# Mutating a minibinder against a bacterial tail terminator

The target is a tail terminator protein from bacteria: MTPRDVELELAAFLEAAGLELSTATNPPTLYPGPFPTSAPPRFVCIRHTGGEAGLYLGTGRGVLSADVQVAVRGPRASYTDTRELAVRCWTALHLAHVPGYVDVRCEGAGPTYMGPDGEGGPRFVFNLAARYSA

The starting design is a 93-residue minibinder: GKIKALEKGIKEVEKLMVLVEKNKDNEDSVAFYVFDKIFDVMELLSKNGLPKYADQILEIVLDANEKGKSDSTLASEVHDFLIRAKKEVKANQ

Predicted starting complex, target first:
């Protein structure tokens, strides 16, 4: 039983969700994993932050649970647009049908505002739990 | 034993089917409870010498997710599977 690359797989799902996010642009606007200091003012980052050992079925596979944080950033003076992007990301992932996953559940009633970054750009975050076959 | 575990699983899924029907107009209210109950049945079967049947339930869940099946359809498919599994296990005793 091998853990899936949840950061990469959920980023691929978001990239396909029509939110104008891309892992392939230069610079990218979607990061599976940590974001660099050179990231653009508007981007989304997906981090695998923890999880639980799941159920081992005795067949060589089971179900694992990953805790994931999604961070959404925008340029200075873009609070409303950045909040809207964060809500769209939350909505796209909440109860999403991701291949190989049992469920994806976002926490809370939407993204949380974390205040501005050092350049005045708004920051939003939300957490989710993703359960998948491994 | 094996038959008792399957009978318990069938009863739990029947309760789940009732709950899902009561909440069909508000599916988010029970969505994670549905998998949690199916997960409990998978664990019950795996712990009682029926790991291949637990694995087949996982396949039903993954297929339902991929095809966007309703919770009602998922619960019904798991129920039908457990009924067939009980018959198969009885036939092999």
């Amino acid at each position: 039983m091998t853990p899936r690359d949840v950061e990469l797989e959920l980023a691929a799902f978001l990239e396909a969700a029509g939110l104008e996010l891309s892992t392939a642009t230069n610079p990218p606007t979607l990061y599976p994993g940590p974001f660099p200091t050179s990231a653009p003012p508007r981007f989304v980052c997906i981090r695998h932050t923890g999880g639980e050992a799941g159920l081992y079925l005795g067949t060589g596979r089971g179900v694992l649970s990953a805790d994931v944080q999604v961070a959404v950033r925008g340029p200075r003076a873009s609070y409303t647009d950045t909040r809207e992007l964060a809500v769209r990301c939350w909505t796209a992932l909440h109860l999403a049908h991701v291949p190989g996953y049992v469920d994806v559940r976002c926490e809370g009633a939407g993204p949380t505002y974390m205040g501005p970054d050092g350049e005045g750009g708004p920051r939003f975050v939300f957490n989710l739990a993703a359960r998948y076959s491994a | 034993g094996k038959i008792k575990a399957l009978e318990k699983g069938i009863k739990e899924v029947e309760k789940l089917m009732v709950l899902v029907e009561k909440n069909k107009d508000n599916e988010d209210s029970v969505a994670f409870y549905v998998f949690d109950k199916i997960f409990d049945v998978m664990e019950l079967l795996s712990k009682n010498g029926l790991p291949k049947y637990a694995d087949q339930i996982l396949e039903i869940v993954l297929d339902a997710n991929e095809k966007g099946k309703s919770d009602s359809t998922l619960a019904s498919e798991v129920h039908d599977f457990l009924i067939r599994a009980k018959k198969e296990v009885k036939a092999n005793q």

The site combines strands and loops. One target loop runs from Leu55 through Leu57 and Arg61 toward Val63, and another runs from His94 to Tyr101. Strands supply the hydrophobic Val63 and Val102, the charged Asp103, Arg105 and Arg131, and the small, polar Ser133. The binder lays helices 2 and 3 across this surface.

All structures here are models, and all effects on binding are computed from them rather than measured. Each variant carries mutations in the binder and is compared with the reference, the best design so far.

## 1. Ala54 to Tyr and Gly68 to Thr

Ala54, on helix 3, only grazes target Leu57, and Gly68, in a loop, just reaches target His97. The variant ranks far lower than the starting design.

Both new side chains settle against those neighbors, but other contacts disappear, including that of binder Met42 with target Leu57. The added bulk may displace existing packing, though either mutation could be responsible.

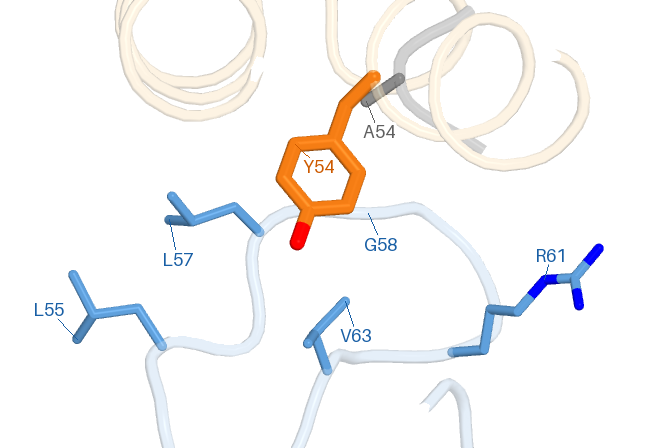
Ala54 to Tyr near target Leu57, Gly58 and Arg61, with the old side chain gray, the new one orange and target residues blue. Only one of the repeated predictions is pictured each time, with dashes for its possible hydrogen bonds; the text counts only contacts that most of the models share.

## 2. Val61 to Tyr

Val61, on helix 3, rests against target Val102. The mutation is predicted to be deleterious.

Tyrosine keeps that contact, and polar interactions appear elsewhere, but binder Leu58 leaves target Leu57 and Arg61. The ring is probably too large to fit without disturbing the helix.

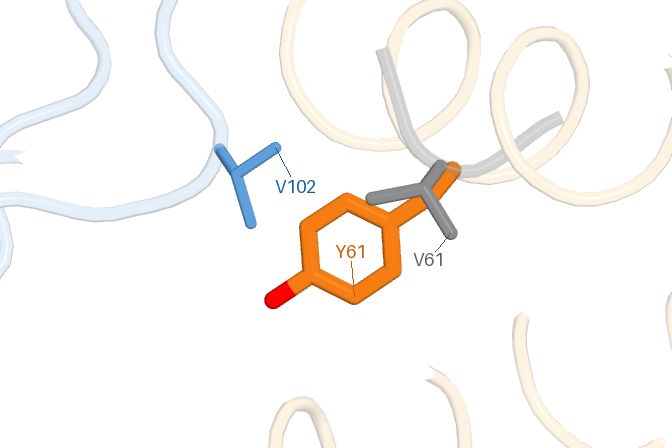
Val61 to Tyr beside target Val102.

## 3. Phe35 to Ile and Glu59 to Asp

Phe35, on helix 2, touches target Val102, while Glu59, on helix 3, lies against target Arg61 and forms a salt bridge with it. This variant is predicted to bind more tightly and becomes the reference, carrying both mutations forward.

Isoleucine still reaches Val102, and aspartate preserves the salt bridge. Smaller side chains may do the same jobs with less crowding, but the contacts do not clearly explain the gain or assign it to either mutation.

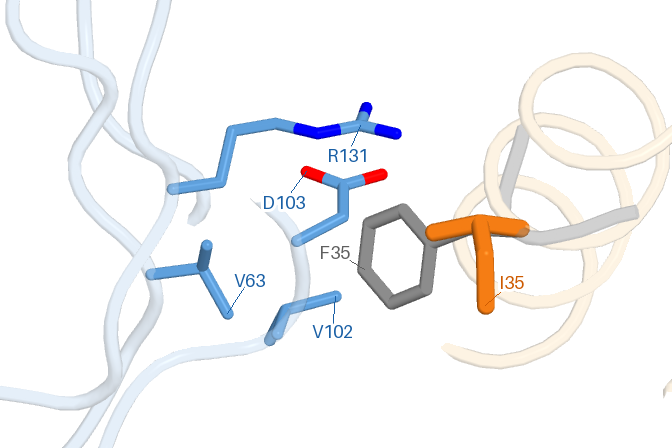
Phe35 to Ile among target Val63, Val102, Asp103 and Arg131.

## 4. Glu43 to Thr and Leu62 to Gln

Glu43, on helix 2, leans on target Leu55, and Leu62, on helix 3, covers target Gly100 and Ser133. By the model, the variant is less likely to bind.

Threonine hardly reaches Leu55. Glutamine makes a hydrogen bond to Ser133 but gives up leucine's packing. One plausible reading is that the new bond does not repay the nonpolar contact lost across both positions.

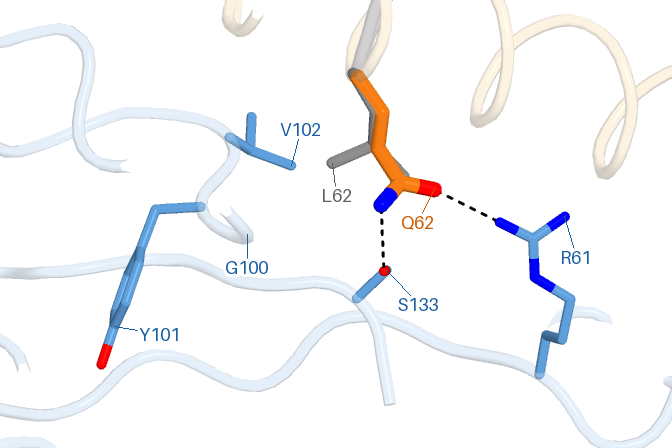
Leu62 to Gln near target Gly100, Val102 and Ser133.

## 5. Phe32 to Leu

Phe32, on helix 2, spreads its ring across target His94, Leu95, Asp103, Val104 and Arg105. With leucine here, the design ranks lower.

Of that patch, only Arg105 stays in contact. Leucine is also hydrophobic, so what is missing is probably the reach and flat face of the ring.

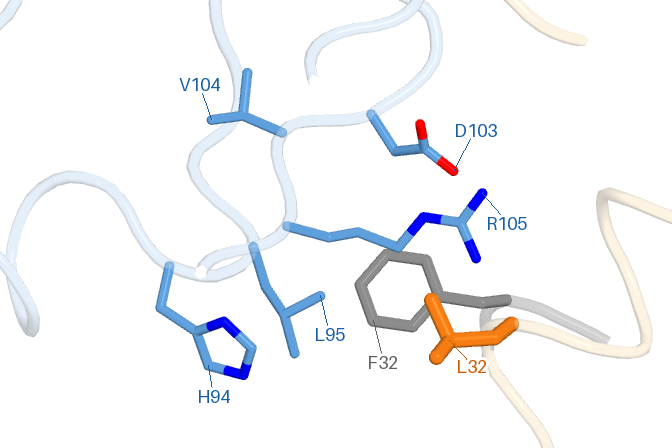
Phe32 to Leu against target His94, Leu95, Asp103, Val104 and Arg105.

## 6. Pro51 to Ile

Pro51 sits early in helix 3, against target Gly58. Predicted binding is weaker after the mutation.

Isoleucine touches target Thr59 instead, while binder Ser46 and Asp28 lose their packing with target Leu57 and Leu95, respectively. Proline suits the first turn of a helix, and its rigidity may help position this corner of the binder.

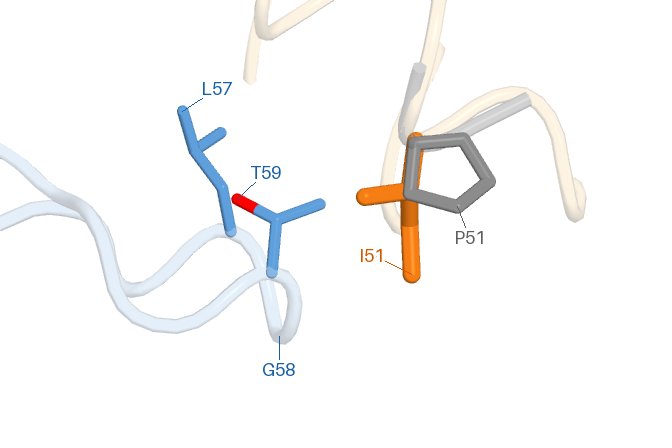
Pro51 to Ile beside target Leu57, Gly58 and Thr59.

## 7. Phe32 to Tyr and Pro51 to Leu

Phe32 spans the patch between target His94 and Arg105, and Pro51 meets target Gly58. Together, these mutations are predicted to be deleterious.

Tyrosine retains only target Asp103 and Arg105. Leucine reaches target Leu57 and Gly58, but binder Ser46 loses its hydrogen bond to the Leu57 backbone. The added hydroxyl may shift the ring, and leucine may crowd out Ser46; their shares cannot be separated.

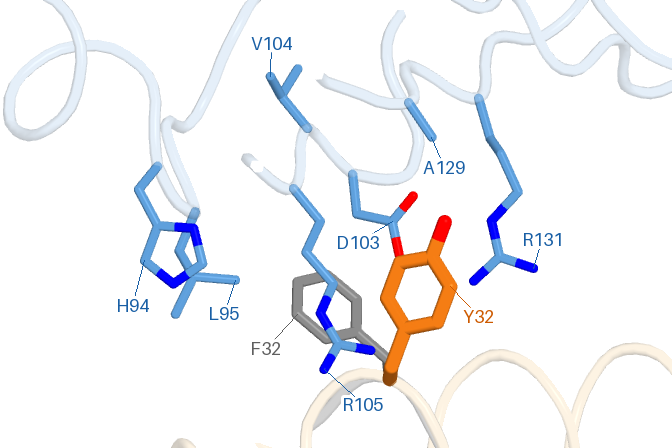
Phe32 to Tyr near target His94, Leu95, Asp103 and Arg105.

## 8. Ile35 to Glu and Asp59 to Pro

Ile35 contacts target Val102, and Asp59 pairs with target Arg61. The model makes this variant far less likely to bind.

Glutamate still touches Val102 but brings a negative charge close to target Asp103. Proline loses the salt bridge and removes a backbone hydrogen-bond donor inside helix 3. Charge repulsion and helix distortion are both plausible causes.

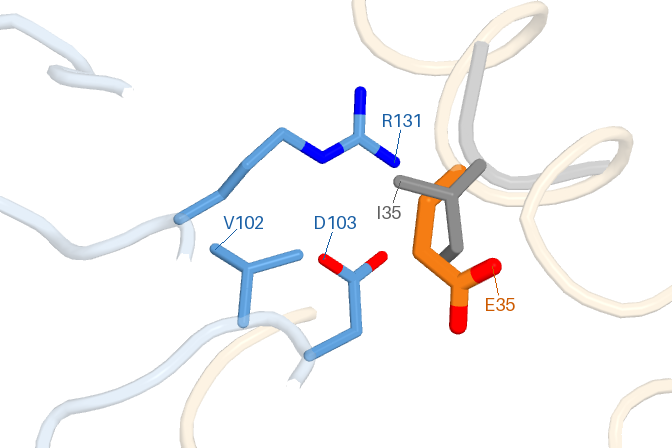
Ile35 to Glu near target Val102, Asp103 and Arg131.

## 9. Phe39 to Ile and Leu62 to Lys

Phe39, on helix 2, nestles among target Leu55, Val63, Val102 and Arg131, while Leu62 lies over target Gly100 and Ser133. The variant ranks far below the reference.

The model cannot place this binder reliably, so its contacts offer no explanation. Isoleucine branches close to the backbone and may fit poorly, or lysine's charge may be costly to bury.

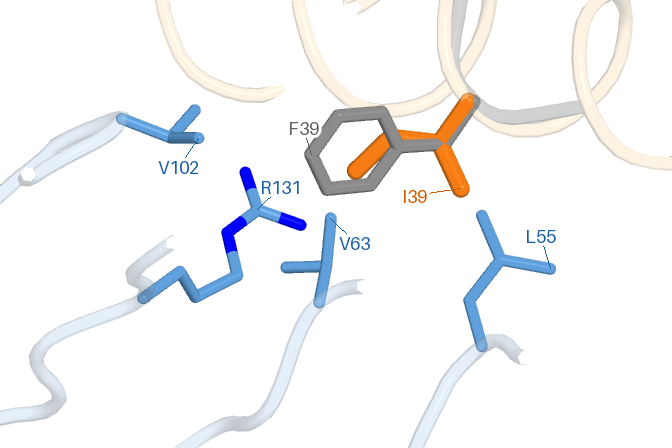
Phe39 to Ile, overlaid on the reference's pose, with target Leu55, Val63, Val102 and Arg131.

## 10. Asp59 to Gln

Asp59 forms a salt bridge with target Arg61. The mutation is predicted to be neutral, and the reference keeps aspartate.

Glutamine hydrogen-bonds to the same arginine. This suggests that a polar partner is enough at this position, even without a negative charge.

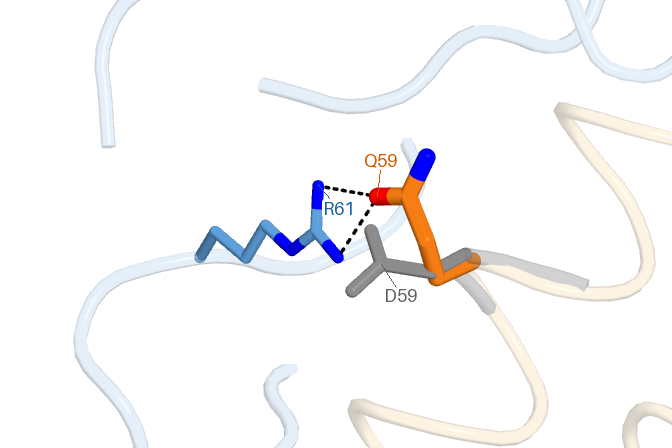
Asp59 to Gln beside target Arg61.

## 11. Phe39 to Leu

Phe39, in contact with target Leu55, Val63, Val102 and Arg131, now changes alone. The variant ranks higher, and Leu39 joins the reference.

Leucine keeps all those contacts except Val102. Elsewhere, binder Leu58 gains target Ser133, and binder Asp55 shifts its packing from target Leu57 to Arg61, losing a backbone hydrogen bond. A smaller hydrophobic residue may let the helices settle more comfortably.

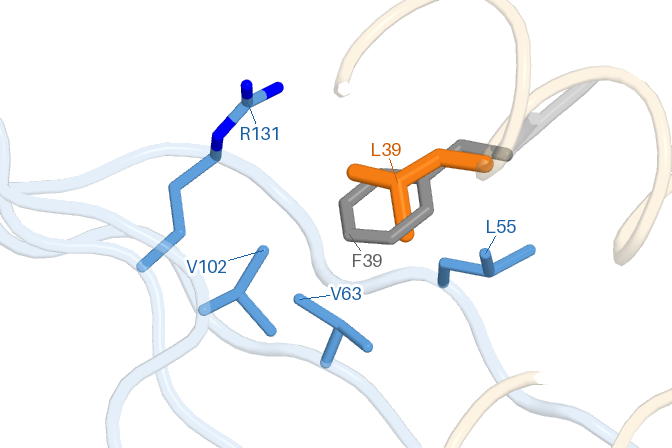
Phe39 to Leu among target Leu55, Val63, Val102 and Arg131.

## 12. Gly68 to Tyr

The loop residue Gly68 makes only glancing contact with target His97. The tyrosine variant is expected to bind more weakly.

Its ring lies against His97 and polar contacts form elsewhere, while binder Leu39 loses target Leu55. These changes do not readily explain the result. The loop may need glycine's backbone freedom, which would also fit variant 1.

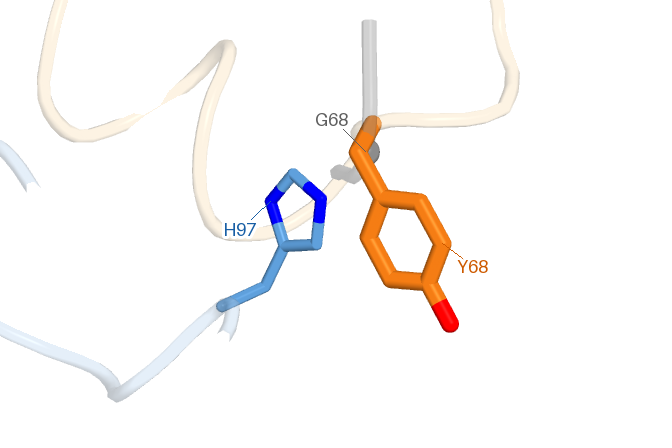
Gly68 to Tyr beside target His97.

## 13. Ser29 to Ala

Ser29, on helix 2, has no lasting contact with the target. The variant ranks about level with the reference, so serine stays.

Alanine makes no persistent contact either. Although it generally favors helices, that seems to matter little at this position.

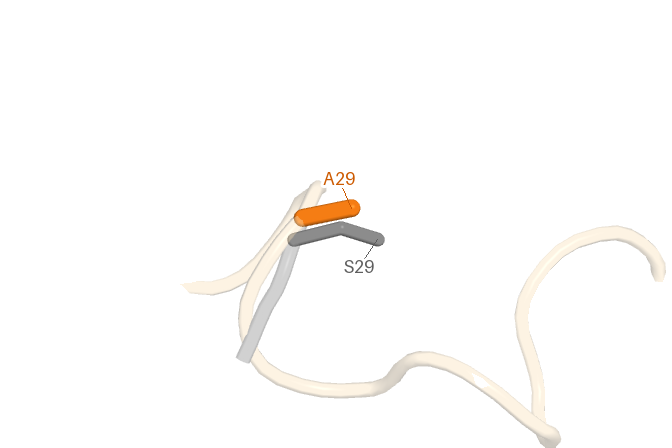
Ser29 to Ala, with no target residue near enough to be drawn.

## 14. Leu62 to Val

Leu62 sits against target Gly100 and Ser133. By the model, this variant is more likely to bind, and it becomes the reference.

Valine keeps only Gly100. Farther along helix 3, binder Asn65 moves its packing from target His97 to Val102, and binder Glu66 reaches target Pro99. A shorter side chain that remains nonpolar may seat the helix better against this loop.

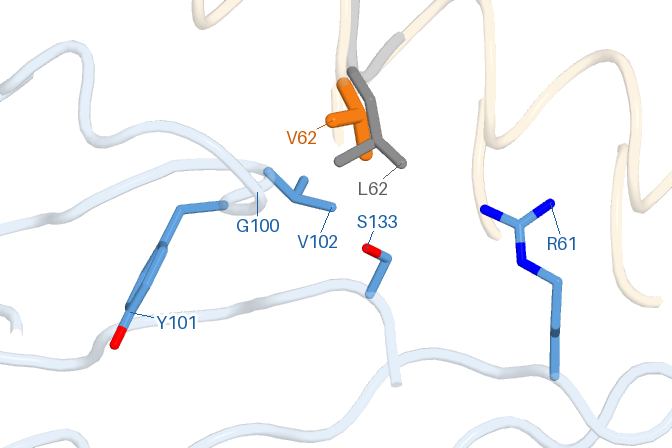
Leu62 to Val near target Gly100, Tyr101, Val102 and Ser133.

## 15. Phe32 to Trp and Asp55 to Gly

Phe32 occupies the patch around target Leu95 and Val104. Asp55, on helix 3, hydrogen-bonds to target Thr59 and forms a salt bridge with target Arg61. The pair of mutations is predicted to be strongly deleterious.

The binder adopts a different pose, with tryptophan on target Gly58 and the glycine backbone bonded to target Arg105 and Arg131. An oversized ring, the loss of a polar anchor, or both may undo the original arrangement.

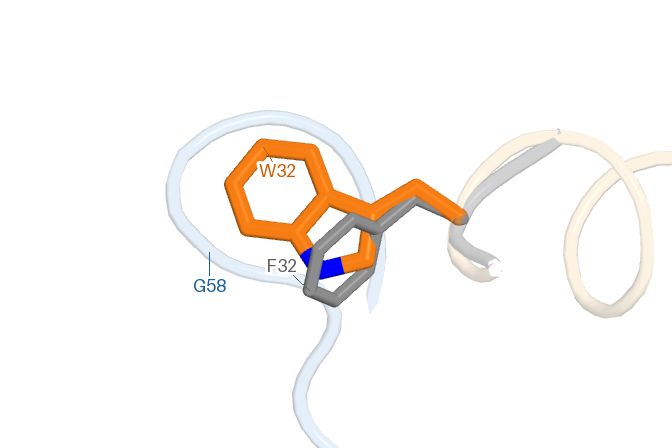
Phe32 to Trp near target Gly58, with the reference binder overlaid on the variant's pose.

## 16. Leu58 to Pro

Leu58 projects from the middle of helix 3 toward target Leu57, Val63 and Ser133. Modelled binding is far weaker with proline.

Only its Val63 contact survives, and binder Phe32 and Leu39 lose target Val104 and Val63, respectively, though other contacts form. Proline probably both removes hydrophobic packing and bends the helix.

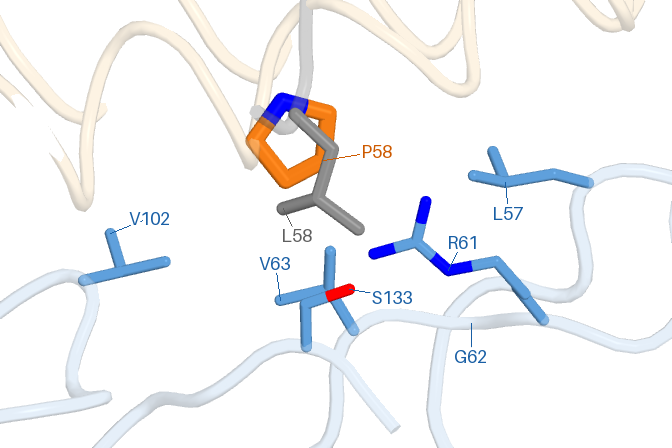
Leu58 to Pro among target Leu57, Val63 and Ser133.

## 17. Ser46 to Val and Asn65 to Ala

Ser46, on helix 2, touches target Leu57 and hydrogen-bonds to its backbone. The side chain of Asn65 bonds to target His97 and the backbone of target Val98 and Tyr101. The variant ranks lower.

Both positions keep their packing, and alanine retains a bond from its own backbone to His97, but the side-chain hydrogen bonds vanish. Their loss likely leaves the target loops less well held, though neither mutation is tested alone.

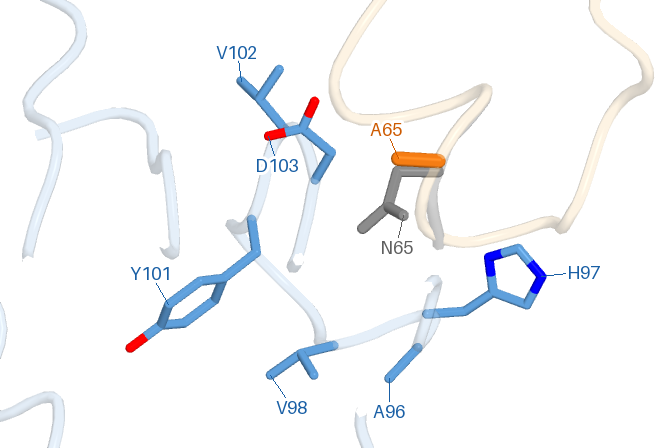
Asn65 to Ala near target His97, Val98, Tyr101 and Val102.

## 18. Met42 to Val and Leu58 to Phe

Met42, on helix 2, lies across target Leu55 and Leu57, and Leu58 meets target Leu57, Val63 and Ser133. The variant is predicted to bind much more weakly.

Phenylalanine adds target Arg61 and Val102, but valine misses Leu57, and binder Leu39 loses Val63. The ring may crowd its neighbors while valine leaves a gap. A residue that touches more of the target does not guarantee a better fit overall.

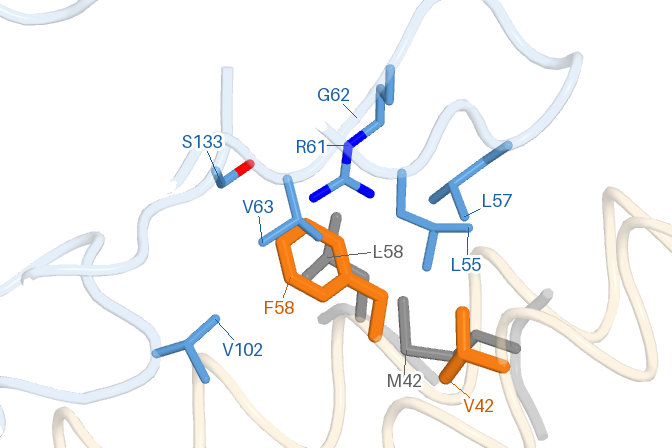
Leu58 to Phe and Met42 to Val near target Leu55, Leu57, Arg61, Val63 and Val102.

## The final reference

Variant 14 is the best overall and ranks far above the starting design. It carries Phe35 to Ile, Phe39 to Leu, Glu59 to Asp and Leu62 to Val.

Its sequence is: GKIKALEKGIKEVEKLMVLVEKNKDNEDSVAFYVIDKILDVMELLSKNGLPKYADQILDIVVDANEKGKSDSTLASEVHDFLIRAKKEVKANQ

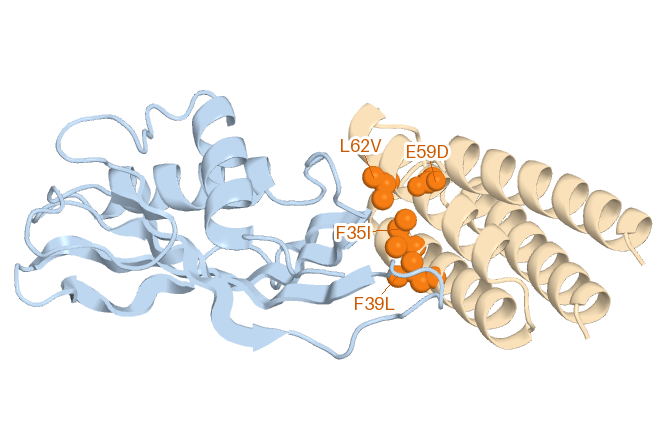
The final complex, with the target pale blue, the binder pale orange and side chains that differ from the start as orange spheres.

## What this target asks of a binder

The predictions favor a hydrophobic center of moderately sized side chains. Binder Leu39, Met42 and Leu58 cover target Leu55, Leu57 and Val63, while the compact binder residues Val61 and Val62 meet target Val102 and Gly100. The place for an aromatic ring is binder position 32, where phenylalanine spans the target's loop and strand better than any replacement tried.

Around this center, the favored design matches the target loops with polar groups. Binder Ser46 and Asn65 bond to target backbone, and binder Asp55 engages target Thr59 and Arg61. Binder position 59 accepts aspartate or glutamine as a further partner for that arginine.

The predictions also favor keeping binder Pro51 and Gly68 and avoiding a large ring at position 61 or proline in the middle of helix 3. Paired mutations warn, with less certainty, against bulk at binder positions 54 and 58, a polar or charged residue at 62, and a negative charge at 35 beside target Asp103.